Interviewer: The starting design is an antibody Fv against a DUF6869 domain-containing protein from Xanthomonadaceae.

The target sequence: MEDSIDIETWANAFIELHSIEQEIDTDHPLWWAVERTFHGLRRDDAEDLWDFVLFVLGRRPNENVLSCLAAGPLEDLIAYDGKYFIDRIELLVLHDPAFKHLLGGVWQNQTPSDIWSRVEQCRGAAW

The starting binder: VH: QVQLVQSGAEVKKPGSSVKVSCKASGGSVIGAIDSWVRQAPGQGLEYLGEVLFVFGVTNYNKKFKGRVTITADKSTSTAYMELSSLRSEDTAVYYCARSLRTMSIHANSIRYWGQGTMVTVSS VL: DVVMTQSPLSLPVTLGQPASISCRSSQSLLYFNGKNLLNWFQQRPGQSPRRLIYKASNRDSGVPDRFSGSGSGTDFTLKISRVEAEDVGVYYCMQNLHNPPTFGQGTKLEIK

Backbone model:
Amino acid sequence: MEDSIDIETWANAFIELHSIEQEIDTDHPLWWAVERTFHGLRRDDAEDLWDFVLFVLGRRPNENVLSCLAAGPLEDLIAYDGKYFIDRIELLVLHDPAFKHLLGGVWQNQTPSDIWSRVEQCRGAAW
Amino acid sequence: QVQLVQSGAEVKKPGSSVKVSCKASGGSVIGAIDSWVRQAPGQGLEYLGEVLFVFGVTNYNKKFKGRVTITADKSTSTAYMELSSLRSEDTAVYYCARSLRTMSIHANSIRYWGQGTMVTVSS
Amino acid sequence: DVVMTQSPLSLPVTLGQPASISCRSSQSLLYFNGKNLLNWFQQRPGQSPRRLIYKASNRDSGVPDRFSGSGSGTDFTLKISRVEAEDVGVYYCMQNLHNPPTFGQGTKLEIK
Repeated sequence: MEDSIDIETWANAFIELHSIEQEIDTDHPLWWAVERTFHGLRRDDAEDLWDFVLFVLGRRPNENVLSCLAAGPLEDLIAYDGKYFIDRIELLVLHDPAFKHLLGGVWQNQTPSDIWSRVEQCRGAAW
Repeated sequence: QVQLVQSGAEVKKPGSSVKVSCKASGGSVIGAIDSWVRQAPGQGLEYLGEVLFVFGVTNYNKKFKGRVTITADKSTSTAYMELSSLRSEDTAVYYCARSLRTMSIHANSIRYWGQGTMVTVSS
Repeated sequence: DVVMTQSPLSLPVTLGQPASISCRSSQSLLYFNGKNLLNWFQQRPGQSPRRLIYKASNRDSGVPDRFSGSGSGTDFTLKISRVEAEDVGVYYCMQNLHNPPTFGQGTKLEIK
């Protein structure tokens, strides 16, 4: 179910799940949408996670969804695959104020220092 | 719904290391975060670090200057915290705790706690 | 690190009366999404901590409704509307917005 579902359906489920304040557990019918984001910690699945991040952001969701998007999937991509995405991140920031803002929610975590310095130089205010 | 059982109390000499285990039952493991918090006698609570259980992603409190190592073994549903170069000030009850990742690894609220493991470091 | 300061540190309360515990943060805990990432824990004598409140005001499941949390930014309060004998213990606030998460020094609640 999870990996065969297109990115739009995945993005919509993630948005629905995080659009309201609630305690989430694995019994939630939409839990699979969160669980699928963890697959992006595997290098082979990182491109799908990148596409997912952009799709969710493009739907202009509320602040709770944005915080979950930044502090989860986007932070993971930067921390563990940053060398593959940093050029794209820098280019996107030049043209997308929403993405520049989203980067403000990303912590360094385990991001290598050379990648992190580039993220800091291109992002907006940290939040 | 999630139960955490820790290994037994330990008495250690200064300069040695201790490794505390935490076995989980119940709940999903794929989004599980195992966190470690200690409490010195008569004192408050202090965060040491955490691991995203299945993927091995970690965050550490810089205060411990690399003395803490947290690992997970998904095949046995067990997390481990190792504290090296022990000092008398490290005498404390060490708790493992569990949360479910719904945001980043470091912004999740700790919810379920193990029973604690007393580690005594005496010279 | 973000310093969490609790007041009072010792709180003797008459059974059945209200109790109020203050927690102050050295930095704002108000996150971008409008939520305050502040938690309250109860530690009964000889037991592990138990989460009571998350995101400043949300009661965890199984927590009696006599417990409530409020506040925003840097100032937060845990209230117990009518203290019961089982409420004896130490109460900790914890912030989980800034790395590392940090705890207040604790407030010991006793029945006088």

How does it sit?

Designer: All structures and effects here are computed by modelling the interface, not measured. Numbering is sequential along each chain, with VH and VL marking binder residues.

VH I30, F55 and R101 gather around target F38, and VH R101 also forms a salt bridge with target D76. Further along CDR-H3, VH S104 makes a backbone hydrogen bond with target A71, and VH H106 rests on target W107. VH R111 and VL R51 pair with target E23, and VL K55 with target E21.

Interviewer: What's the predicted binding outcome of VH R101W?

Designer: A reduction. The arginine both lies against target F38 and pairs with D76. Tryptophan could supply packing but no positive charge, which may be the problem, though the mutant has no reliable pose to inspect.

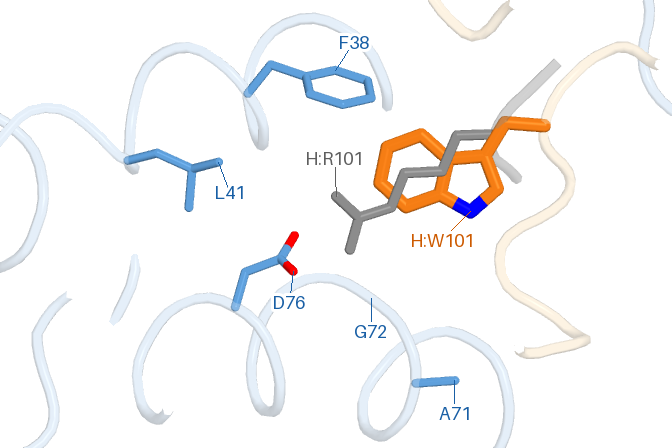
VH R101W is shown with the old side chain gray, the new one orange, and target F38, L41, A71, G72 and D76 blue. Here and below, any dashes link polar atoms that lie close in one sampled model; a bond that most other predictions lack is treated as absent in the text.

Interviewer: Does VH R111F hurt or help predicted binding?

Designer: It hurts. This CDR-H3 arginine forms a salt bridge with target E23. The phenylalanine's placement is uncertain, but a nonpolar ring is probably a poor partner for that carboxylate.

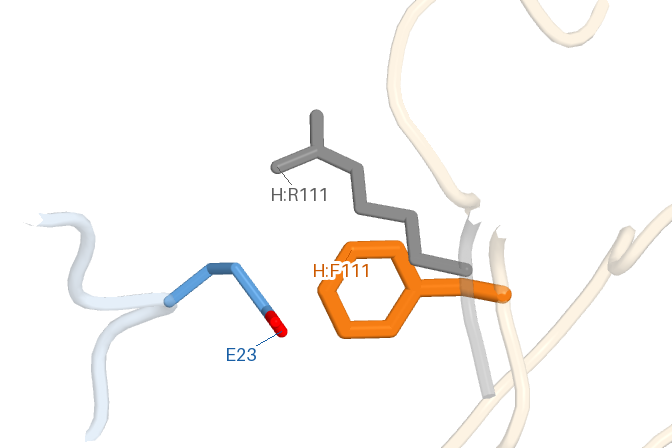
VH R111F is shown with target E23.

Interviewer: Evaluate the effect of VH H106P on affinity.

Designer: Predicted affinity decreases. Histidine leans on target W107, while the proline's contacts are unresolved. Proline removes the aromatic ring and restricts the backbone, and either could unsettle CDR-H3.

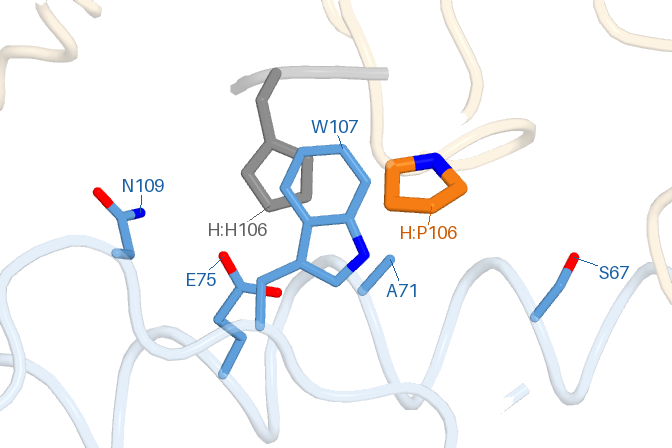
VH H106P is laid onto the earlier design's pose beside target E75, W107 and N109.

Interviewer: Does VH M103D strengthen the binder's hold?

Designer: No, modelled binding gets weaker. This CDR-H3 methionine only grazes target A71, and the mutant cannot be placed with confidence, so contacts explain little. An added negative charge may be unwelcome against so acidic a surface.

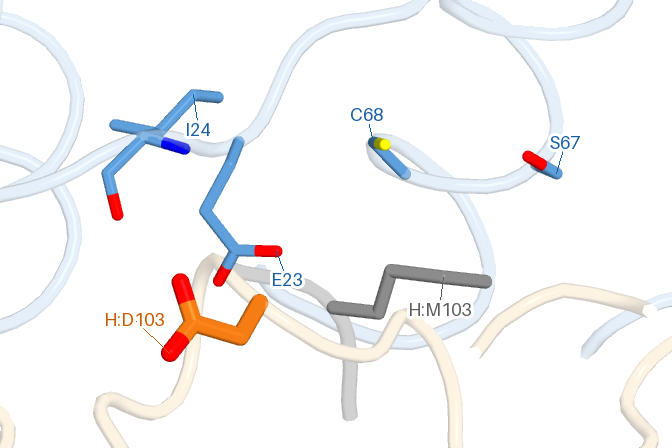
VH M103D is laid onto the earlier design's pose beside target E23, I24, S67 and C68.

Interviewer: What would you anticipate from VL K55H?

Designer: A decline in predicted binding. The CDR-L2 lysine lies along target E21 and pairs with its charge. Histidine is shorter and mostly neutral, so it probably cannot keep that bridge, although the mutant's geometry is uncertain.

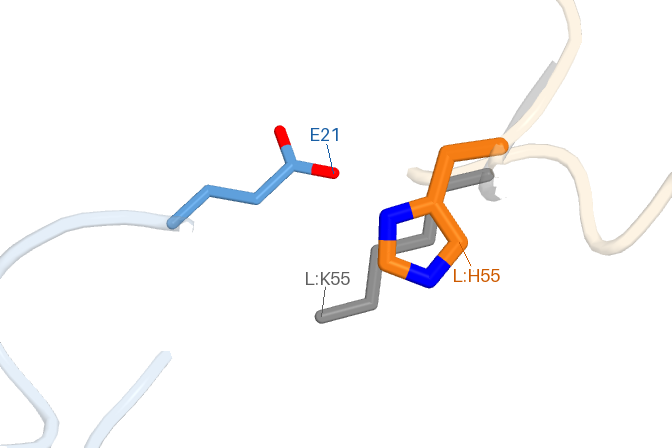
VL K55H is shown with target E21.

Interviewer: Does VH H106Y reduce binding?

Designer: Yes, it is predicted to. No dependable pose shows whether tyrosine keeps the histidine's contact with target W107. An aromatic ring alone seems insufficient, and with proline also worse, histidine's size or polarity may matter.

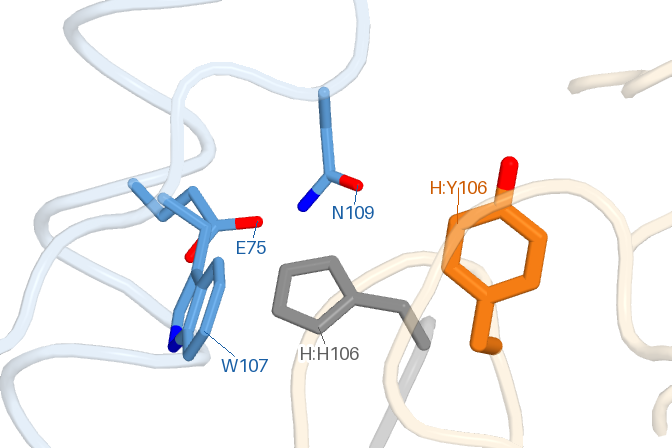
VH H106Y is shown with target E75, W107 and N109.

Interviewer: What's the binding outcome of VH S28V?

Designer: No meaningful shift is predicted. The CDR-H1 serine touches target T26, whereas valine has no lasting partner. Elsewhere, VH F55 picks up target H39. These changes may offset each other or simply matter little. The starting design remains the current lead.

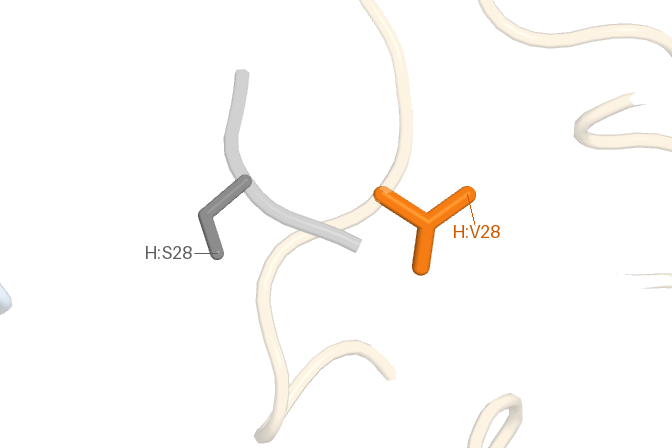
VH S28V is shown with the old binder laid onto the new pose and no target residue close enough to draw.

Interviewer: Say whether VH R101G hurts or helps.

Designer: It hurts predicted binding. Glycine has no side chain to cover target F38 or reach D76, and it may loosen the loop. That is chemical inference, since the mutant's placement is unclear.

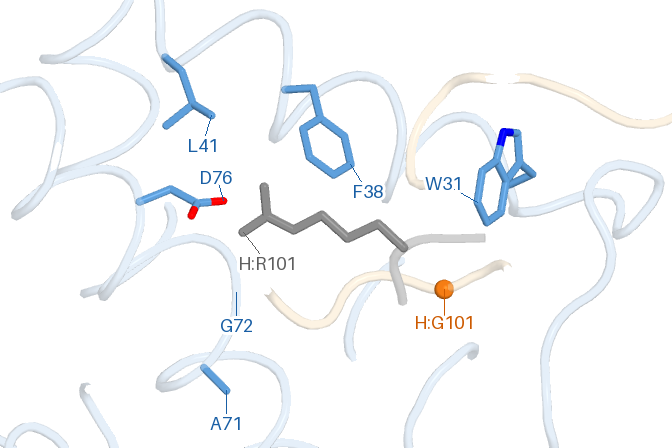
VH R101G is shown with target W31, F38, L41 and D76.

Interviewer: How does VL D60S affect affinity?

Designer: Predicted affinity increases. Neither residue at this CDR-L2 position keeps contact with the target, so the effect looks indirect. VH R111 gains a salt bridge to target D25, VL K35 gains one to target E21, and VH V57 meets target Q110, while VL Y54 loses its hydrogen bond to target E23. Removing a negative charge may ease the approach to the acidic loop. This mutant becomes the current lead.

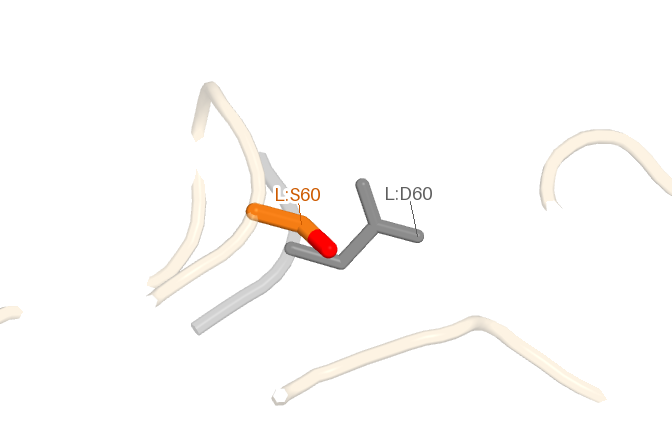
VL D60S is shown with no target residue close enough to draw.

Interviewer: Does VH R101L strengthen the current lead's hold?

Designer: No, predicted binding gets far weaker, and there is no trustworthy pose. Leucine might replace arginine's packing against target F38, but not its bridge to D76. Tryptophan, glycine and leucine all lack the charge, which suggests that it matters.

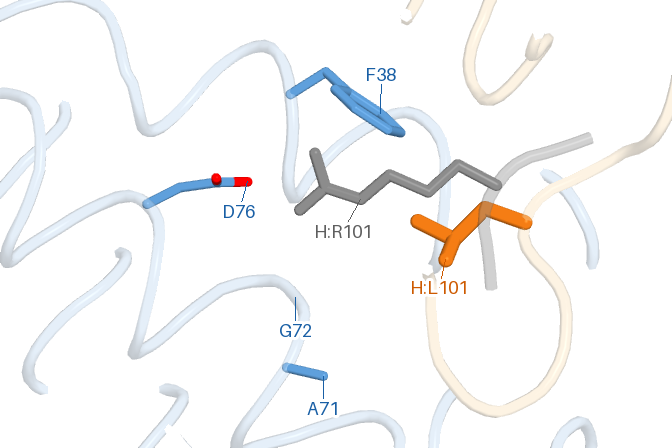
VH R101L is shown with target F38, A71, G72 and D76.

Interviewer: What outcome would you anticipate for VL G34R?

Designer: An improvement in computed binding. The CDR-L1 glycine has no stable contact, whereas arginine reaches target E63 in a salt bridge, a plausible source of the gain. Hydrogen bonds also appear from VH S104 to target N109 and from VL K35 to target S67, and VL Y31 meets target W107, though VL K35 gives up its bridge to target E21. The substitution joins VL D60S in the current lead.

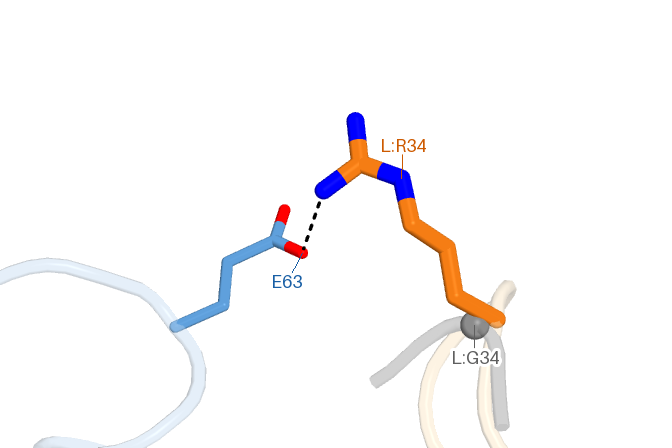
VL G34R is shown with target E63.

Interviewer: Does VL F32L reduce binding?

Designer: Yes, in the prediction it does. The CDR-L1 phenylalanine spans target E63, S67 and W127, but leucine keeps only W127. VH S104 also loses its packing against target W107. The broad ring seems to cover this patch better than a smaller, branched side chain.

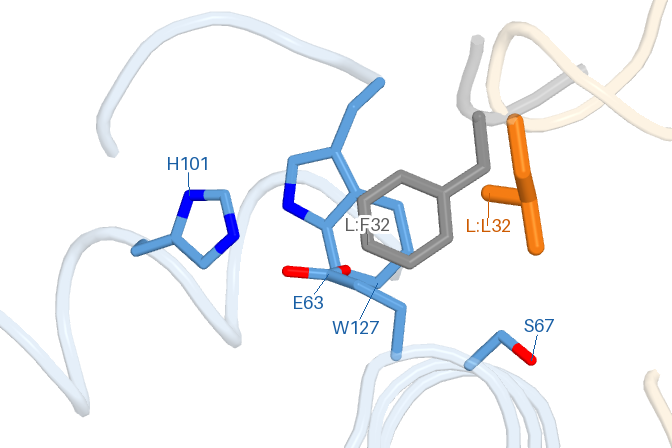
VL F32L is shown with target E63, S67, H101 and W127.

Interviewer: What's the predicted binding outcome of VH T102V?

Designer: An improvement. Both residues sit against target H18, but valine replaces a hydroxyl with a methyl group. Neighbouring VH M103 now settles against target A71, and VL K35 regains its bridge to target E21. A similar shape with less polarity may seat CDR-H3 better. The current lead takes on this substitution too.

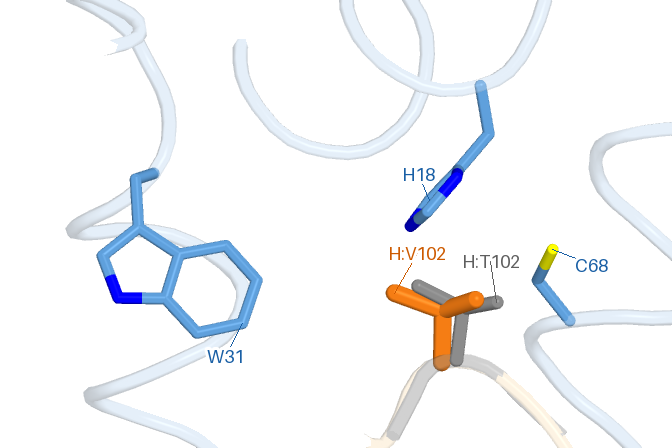
VH T102V is shown with target H18, W31 and C68.

Interviewer: Does VH H106R hurt or help?

Designer: It hurts modelled binding. Arginine keeps the contact with target W107 and adds a salt bridge to E75. However, VH V102 trades target H18 for I24, VH M103 loses target S67, and VH S104 comes away from target W107. The new bridge apparently fails to repay the disturbed packing. Like proline and tyrosine, arginine may fit this loop less well than histidine.

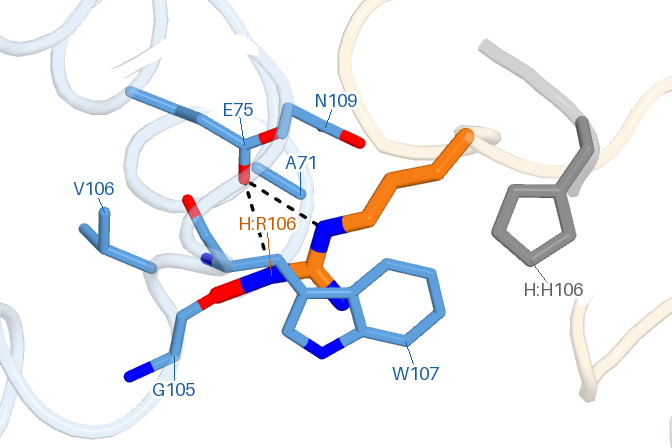
VH H106R is shown with the old binder laid onto the new pose, beside target A71, E75, W107 and N109.

Interviewer: Which design ranks best overall?

Designer: The one combining VH T102V with VL G34R/D60S. Its predicted binding is far better than the start's, and its interface is modelled with confidence.

Its sequence: VH: QVQLVQSGAEVKKPGSSVKVSCKASGGSVIGAIDSWVRQAPGQGLEYLGEVLFVFGVTNYNKKFKGRVTITADKSTSTAYMELSSLRSEDTAVYYCARSLRVMSIHANSIRYWGQGTMVTVSS VL: DVVMTQSPLSLPVTLGQPASISCRSSQSLLYFNRKNLLNWFQQRPGQSPRRLIYKASNRSSGVPDRFSGSGSGTDFTLKISRVEAEDVGVYYCMQNLHNPPTFGQGTKLEIK

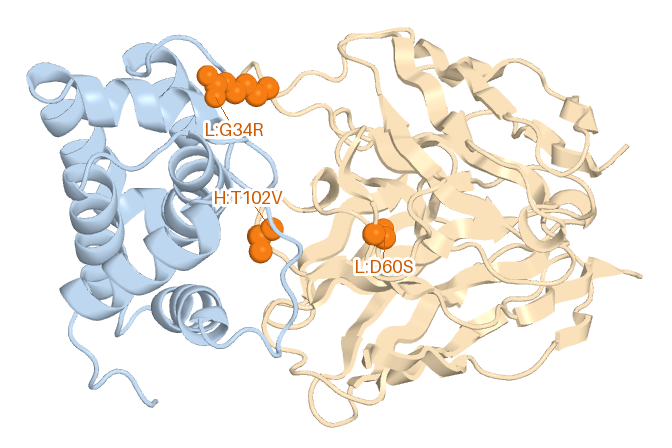
The whole final complex is shown with the target pale blue, the binder pale orange, and the side chains of VH T102V and VL G34R/D60S as orange spheres.

Interviewer: What does this target want from a binder?

Designer: The predictions favor positive side chains facing its acids: VH R101 for target D76, VH R111 for target E23 and D25, and VL K55 for target E21. They also prefer serine to aspartate at VL 60 and arginine to glycine at VL 34, although that arginine's bridge to target E63 is not a steady feature of the final model.

For packing, they favor valine at VH 102 against target H18, methionine at VH 103 against target S67, C68 and A71, histidine at VH 106 against target W107, and phenylalanine at VL 32 against target E63 and W127. VH I30 and F55 add hydrophobic cover for target F38, though no mutant tests them.

They argue against removing those positive charges, putting an acid at VH 103, shrinking VL F32 to leucine, or replacing VH H106, even when the replacement offers an extra salt bridge.